The binder covered a patch of a YceI-like domain protein from Alteromonadales where strands, loops and helical segments meet. This surface mixes lysines and arginines with exposed isoleucines, a proline and some acidic side chains.

Target sequence: MLKSLFSIALLATSFSSLAAWQLQNDSSKLSFVSVKKDTIGEVHHFKTLSGAIADDGKLSLEIDLTSVETNIPIRNERMQSMLFNTKVFPKLTLSSNVSKELAAMKNAPTHVFSVPATLSLNGIEKTLSIEVFVARTSQDDLLVSAMTPVVINASDFNLDTGVAALQKVAGLPNIARAVPVTFVLHFAK

Starting minibinder, 67 residues: QNRRISYDQLLAVFAKAYREARKAGKGKEAIAVGRKAAKEFLKLNGLDVSDYSDEIDQATEELKKEQ

A model of the two together, with the target as the first chain:
């Protein structure tokens, strides 16, 4: 009875197109700036990004916060444990719907958009608008770059305590709580 | 890019002082001696020690692995 009809219809219908655009980690980069002593900027990045834009325009982006790279291994470890708390919150996520923006891309190869998005960091969700430059570099390739930097304020995500802990362990008089972020993201079909 | 020394130069100064202290039977002071030497090297090169605190801490962790 159970063996005769159960699997065949599901297999025939479960193959669906996964859509659309996939983030290409090896040709993408997202960087942020920390400023110490008011005058010294240092650029850091994350090695592991993932994301997709579905056919219906749903955008998802993830940053693996355990992939933070400062070029100083003990600082990488400290950012994970003292700032991001990656054992509890291993990922930063960003979501939006960009169906209108994708439709506009059919009319011209480059655009500037202000994209409303939901950012989740440290268990806190905030909405923000991100200004991006988008170029269609082929039928199957989009490049998305920050037209203006995204500024993350530590207090918006309850990260001030973590910044203070990093400041104390480094023996610094201050570390800026406003963090500029920039990126170039490659999406491909 | 305004830095006049590399991490490898700083580590070499640290490691030399650390290993000399251990050879002299001052093993429990050797990390502090290495840290002091690295800080003095930075000062002699006109650099602010507080700009290199993460590098000094990294060198400390590397030399602790030799214990």
């Amino acid at each position: 009875m159970l063996k005769s009809l159960f699997s065949i219809a599901l297999l025939a219908t479960s193959f669906s197109s996964l859509a659309a655009w996939q983030l290409q980690n090896d040709s993408s980069k997202l960087s942020f700036v920390s400023v110490k002593k008011d005058t010294i900027g240092e650029v850091h990045h994350f090695k592991t990004l993932s994301g997709a834009i579905a056919d219906d325009g749903k955008l998802s982006l993830e940053i693996d916060l355990t992939s933070v790279e400062t070029n100083i291994p003990i600082r990488n470890e400290r950012m994970q444990s003292m700032l991001f708390n990656t054992k509890v919150f291993p990922k930063l996520t960003l979501s939006s719907n960009v169906s209108k923006e994708l439709a506009a891309m059919k009319n011209a190869p480059t655009h500037v958009f202000s994209v409303p998005a939901t950012l989740s960091l440290n268990g806190i969700e905030k909405t923000l608008s991100i200004e991006v430059f988008v170029a269609r570099t082929s039928q199957d390739d989009l490049l998305v770059s920050a037209m203006t930097p995204v500024v993350i304020n530590a207090s918006d995500f309850n990260l001030d305590t973590g910044v203070a802990a990093l400041q104390k362990v480094a023996g610094l008089p201050n570390i800026a709580r406003a963090v500029p972020v920039t990126f170039v993201l490659h999406f491909a079909k | 890019q305004n830095r006049r020394i590399s991490y490898d130069q700083l580590l070499a100064v640290f490691a030399k002082a650390y290993r000399e202290a251990r050879k002299a039977g001052k093993g429990k002071e050797a990390i502090a001696v290495g840290r002091k030497a690295a800080k003095e090297f930075l000062k002699l090169n006109g650099l602010d020690v507080s700009d290199y605190s993460d590098e000094i801490d990294q060198a400390t962790e590397e030399l602790k692995k030799e214990q």

The starting design leaned mostly on its third helix, which reached from target K36, K37 and I40 across to I72, P73, I74, R75, R78 and A170. All structures and binding effects here came from computation, not from experiment. Each variant was built on the best design so far, the incumbent, and compared with it.

## Variant 1: E55->V

Binder E55, in helix 3, rested against target I72 and was swapped for valine. Predicted affinity decreased. The model could not place the variant reliably, so no contacts explained the loss, though valine's poor fit in helices may have contributed.

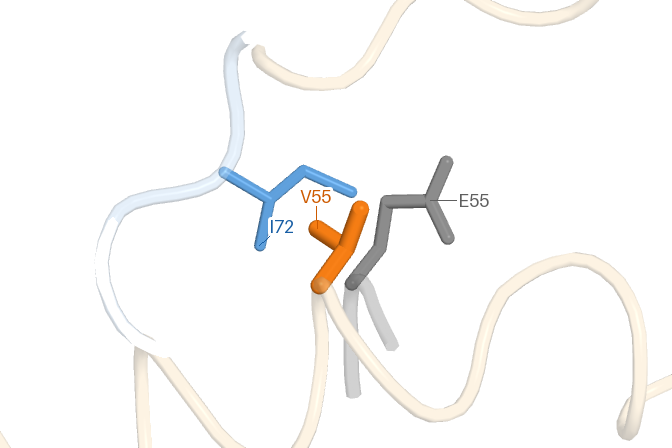
E55->V beside target I72, with the old side chain gray, the new one orange and target residues blue. Each close-up shows one of several predicted models, with close polar atoms joined by dashes; only those that persist from model to model count as bonds in the text.

## Variant 2: D57->G

This swap removed a helix 3 side chain that touched target I74 and formed a salt bridge with R78. By the model, the variant was less likely to bind. Its position on the target was uncertain; glycine plausibly gave up those contacts and loosened the helix.

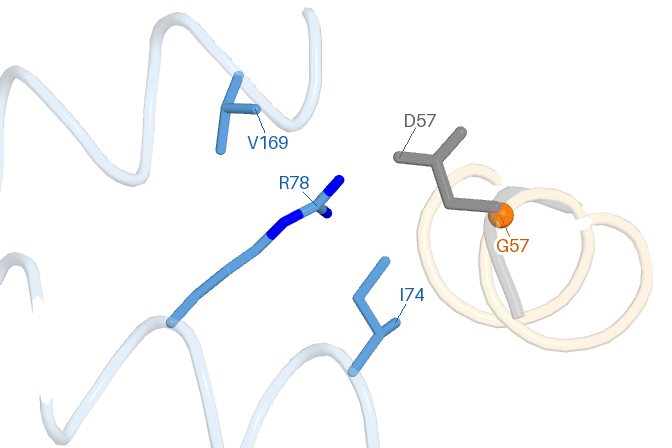
D57->G with target I74, R78 and V169.

## Variant 3: D54->E and E61->V

Binder D54 lay against target I72 and formed salt bridges with R75 and R78, while E61, farther along helix 3, touched I74. With both swapped, predicted affinity increased, and the variant became the incumbent.

E54 kept I72 and R75, traded the R78 bridge for one with K36, and reached A170. V61 still touched I74. Binder E54 and E55 now sat near the like-charged target E42, and binder S53 and D57 lost their packing against A170 and R78, respectively. A longer acid may have suited the basic patch, and valine the nonpolar I74, but this variant could not separate the effects.

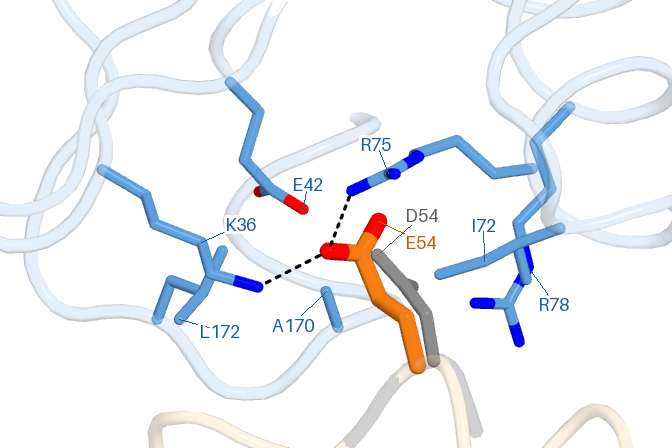
D54->E among target K36, E42, I72, R75, R78 and A170.

## Variant 4: E54->Y

Tyrosine replaced binder E54, which bridged target K36 and R75 and touched I72 and A170. Predicted affinity fell sharply, and no dependable complex emerged. A bulky, neutral ring probably could not stand in for a carboxylate between positive charges.

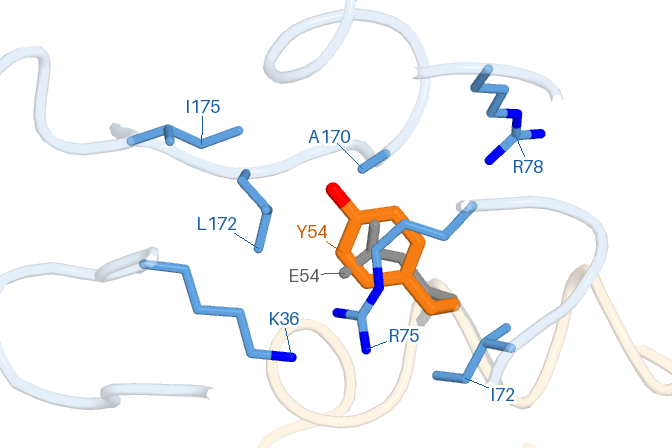
E54->Y with target K36, I72, R75, R78 and A170.

## Variant 5: D51->Y and Q58->Y

In helix 3, binder D51 had a salt bridge with target K37, a backbone hydrogen bond to K36 and contact with I40. Q58 lay across target I72, P73 and I74, hydrogen bonding to the I74 backbone. The model judged the double swap less likely to bind and left its placement unresolved. Lost charge pairing or crowding by either ring could have been responsible.

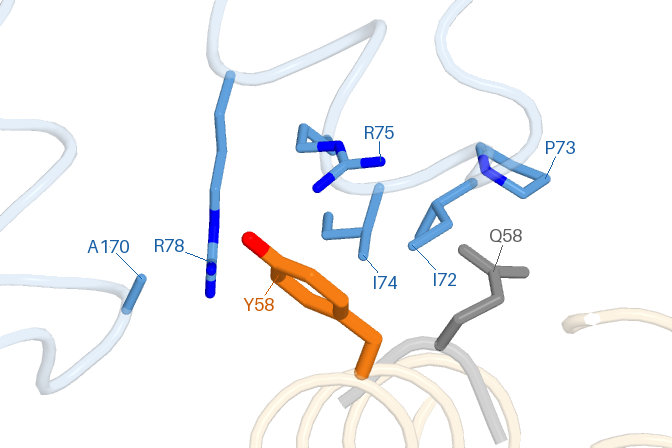
Q58->Y near target I72, P73, I74 and R75.

## Variant 6: D48->V and D57->P

Binder D48, in a loop, paired with target K37, while D57 paired with R78 and touched I74. Replacing both brought a large decrease in predicted affinity, with no trustworthy bound arrangement. Neither new residue could form a salt bridge, and proline may also have distorted helix 3, since it lacks the backbone NH that helices rely on.

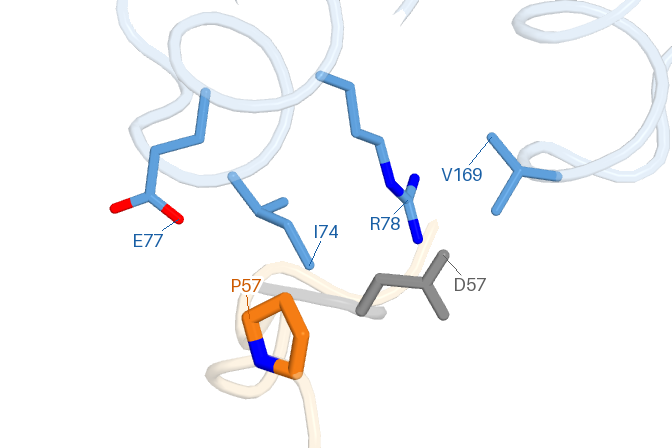
D57->P, overlaid on the earlier design's pose, with target I74, E77, R78 and V169.

## Variant 7: E20->A

Alanine replaced binder E20, a helix 1 residue with no persistent target contact. The variant was more likely to bind, by the model, and the swap was carried forward. A20 made no lasting contact either, although binder D57 regained its packing against target R78. The contacts offered no direct explanation; an effect on the binder's fold was possible, as alanine favors helices.

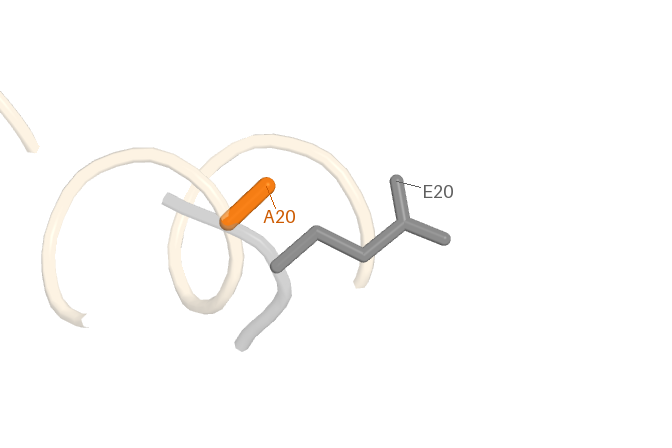
E20->A, with no target residue near enough to draw.

## Variant 8: Y7->W

Binder Y7, also in helix 1 and without a consistent target partner, became tryptophan. Predicted affinity went down. W7 reached target P73, but binder R4 came close to target K36, another positive charge. That repulsion, or the cost of fitting a larger ring, may have outweighed the added contact.

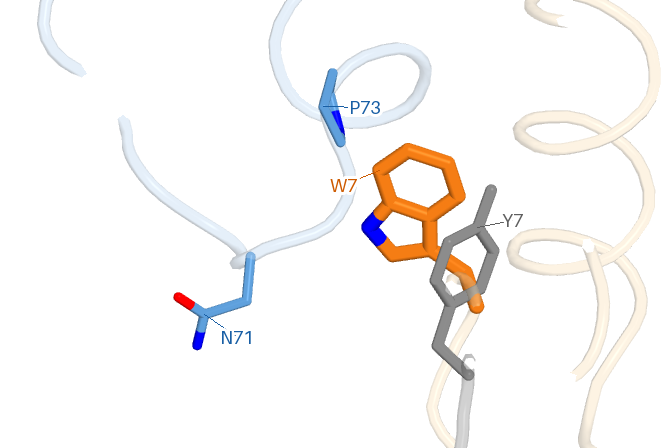
Y7->W beside target N71 and P73.

## Variant 9: E54->D

This swap shortened the binder acid that linked target K36 and R75 and touched I72 and A170. The model rated the variant less likely to bind. D54 paired with R75 and R78 again, keeping I72 but missing K36 and A170. Elsewhere, binder D57 gained packing against I74 as V61 lost it, and S50 lost packing against K37. Because V61 was retained, the comparison isolated a preference for glutamate at 54, probably for its reach.

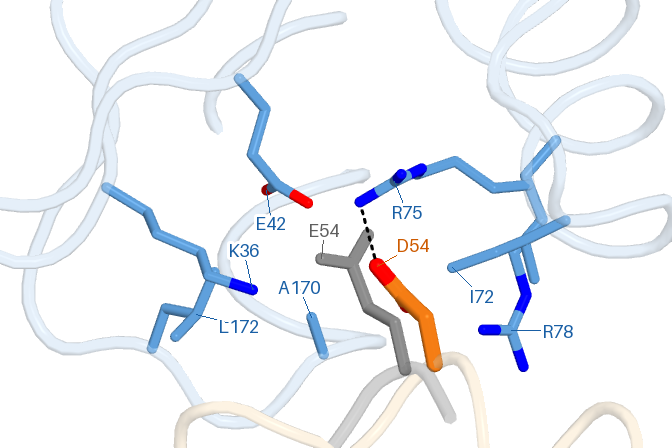
E54->D among target K36, I72, R75, R78 and A170.

## Variant 10: E54->K

Lysine reversed the charge of binder E54, the partner of target K36 and R75. Predicted affinity decreased steeply. The model settled on no clear complex, consistent with repulsion from those basic residues. Together with tyrosine and aspartate, this suggested that both negative charge and length mattered here.

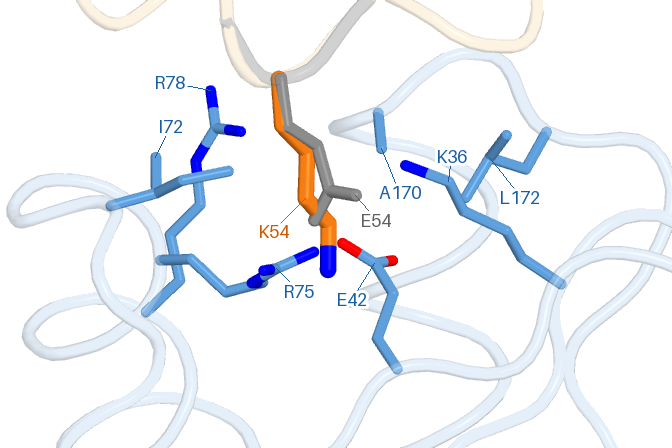
E54->K, overlaid on the earlier design's pose, with target K36, E42, R75 and R78.

## Variant 11: Q58->A

Binder Q58, which covered target I72, P73 and I74 and hydrogen bonded to the I74 backbone, was cut back to alanine. Predicted affinity increased greatly, making this the new incumbent.

A58 only grazed I72 and I74, and the binder shifted. Its R3 now met target I40 and E42, and its Y7 met I72. It gave up the D48 salt bridge and S50 packing with target K37, and the D51 backbone hydrogen bond to K36. The small side chain probably allowed a seating that brought the binder's N-terminal region into the interface, which outweighed the lost contacts.

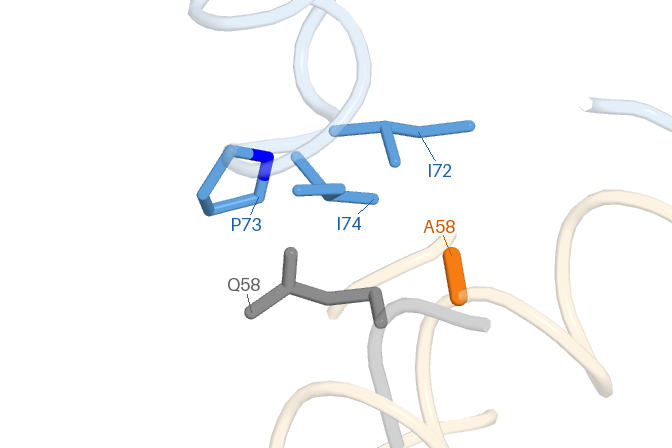
Q58->A facing target I72, P73 and I74.

## Variant 12: A58->E

Glutamate replaced binder A58, which lightly brushed target I72 and I74. By the model, binding became much less likely. E58 recovered the glutamine's contacts, including the backbone hydrogen bond, and the binder moved again. Its D48 regained K37, S53 hydrogen bonded to the A170 backbone and E54 touched I72, but R3 lost its packing against I40 and E42, and Y7 left I72. A long side chain at 58 apparently gained local contacts at the expense of the better overall fit.

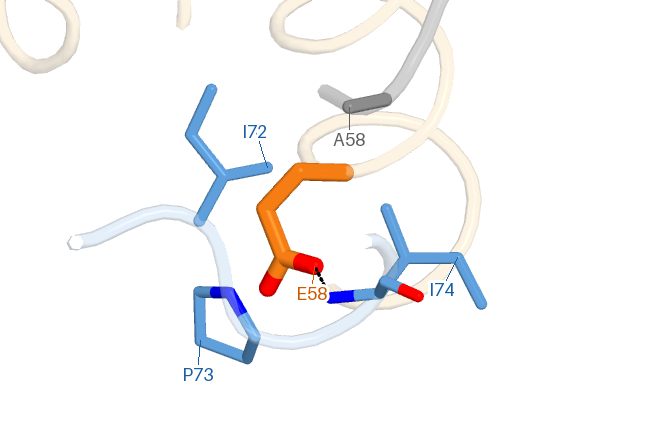
A58->E facing target I72, P73 and I74.

## Variant 13: Y7->L and E55->H

In the incumbent, binder Y7 lay on target I72 and P73, while E55 touched I72 and bridged to K36, close to E42. Swapping both lowered predicted affinity substantially, and the bound geometry was unclear. Leucine may have covered the nonpolar patch less well than a ring, and mostly neutral histidine would replace the salt bridge poorly, but neither swap could be singled out.

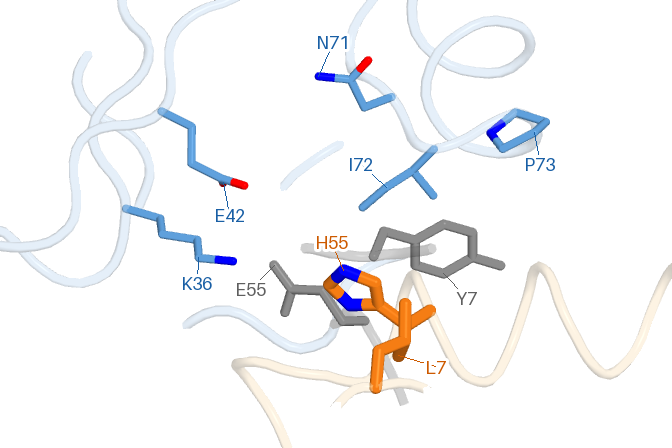
E55->H and Y7->L with target K36, E42, I72 and P73.

## Variant 14: Y7->E

Binder Y7 alone was changed, with glutamate replacing the ring that covered target I72 and P73. The variant was far less likely to bind, by the model, and had no well-defined placement. A charged group, costly to remove from water, presumably suited those nonpolar side chains badly.

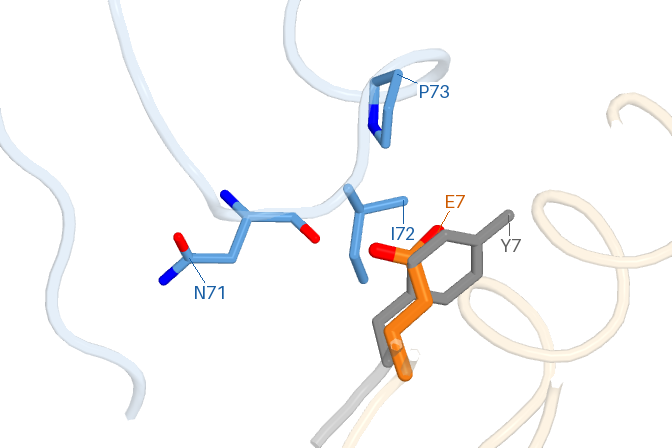
Y7->E beside target N71, I72 and P73.

## Variant 15: D51->E and E54->D

Binder D51, which paired with target K37 and touched I40, was lengthened. E54, which paired with K36 and R75 and touched A170, was shortened. A large drop in predicted affinity followed, without a reliable structure of the complex. Total charge was unchanged, so carboxylate position probably mattered. E54->D had been unfavorable alone in an earlier incumbent, but the share of D51->E remained unknown.

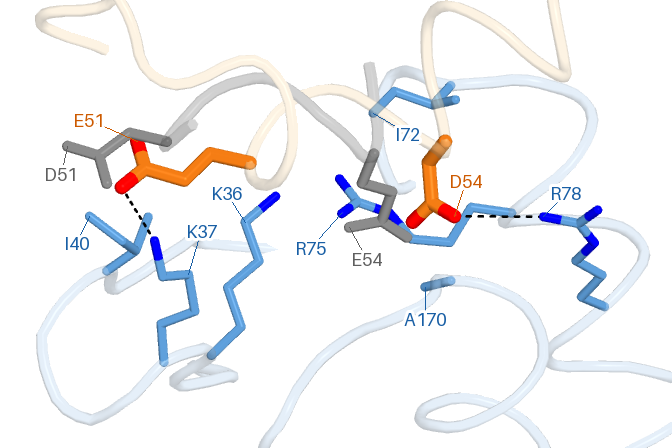
E54->D and D51->E with target K36, K37, I40, R75 and A170.

## Variant 16: Y7->V and E55->D

Both swaps shortened binder side chains on target I72: Y7, which also touched P73, and E55, which also paired with K36. Predicted affinity decreased greatly, and the model found no convincing way to seat the variant. Either replacement may have fallen short of its partners.

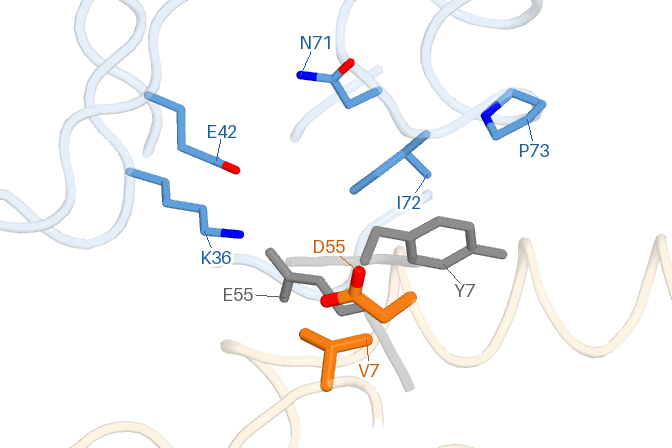
E55->D and Y7->V with target K36, E42, I72 and P73.

## The final incumbent

The best design was variant 11, carrying E20->A, D54->E, Q58->A and E61->V. Its predicted affinity was far above that of the start, and its interface was modelled with confidence.

Final sequence: QNRRISYDQLLAVFAKAYRAARKAGKGKEAIAVGRKAAKEFLKLNGLDVSDYSEEIDAATVELKKEQ

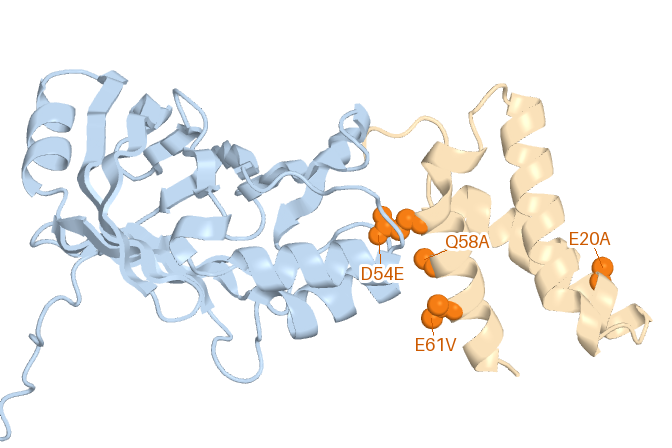
The whole final complex, with the target pale blue, the binder pale orange and side chains that differ from the start as orange spheres.

The predictions favored a binder with well-placed acids facing the target's basic residues: E54 between K36 and R75, E55 at K36, and D51 at K37, which binder S50 also hydrogen bonded. The evidence was strongest for glutamate at 54. Nonpolar cover came from binder Y7 on target I72 and P73, and from V61 on I74, though the valine swap was never tested alone. Position 58 did best with a small side chain, apparently letting Y7 settle onto the target and R3 reach I40 and pair with E42.

The predictions disfavored long side chains at binder position 58, a shorter, aromatic or positive residue at 54, glutamate at 7 and, in the earlier seating, tryptophan there. They also went against every variant that traded the acid at 55 or 57 for a poor helix former.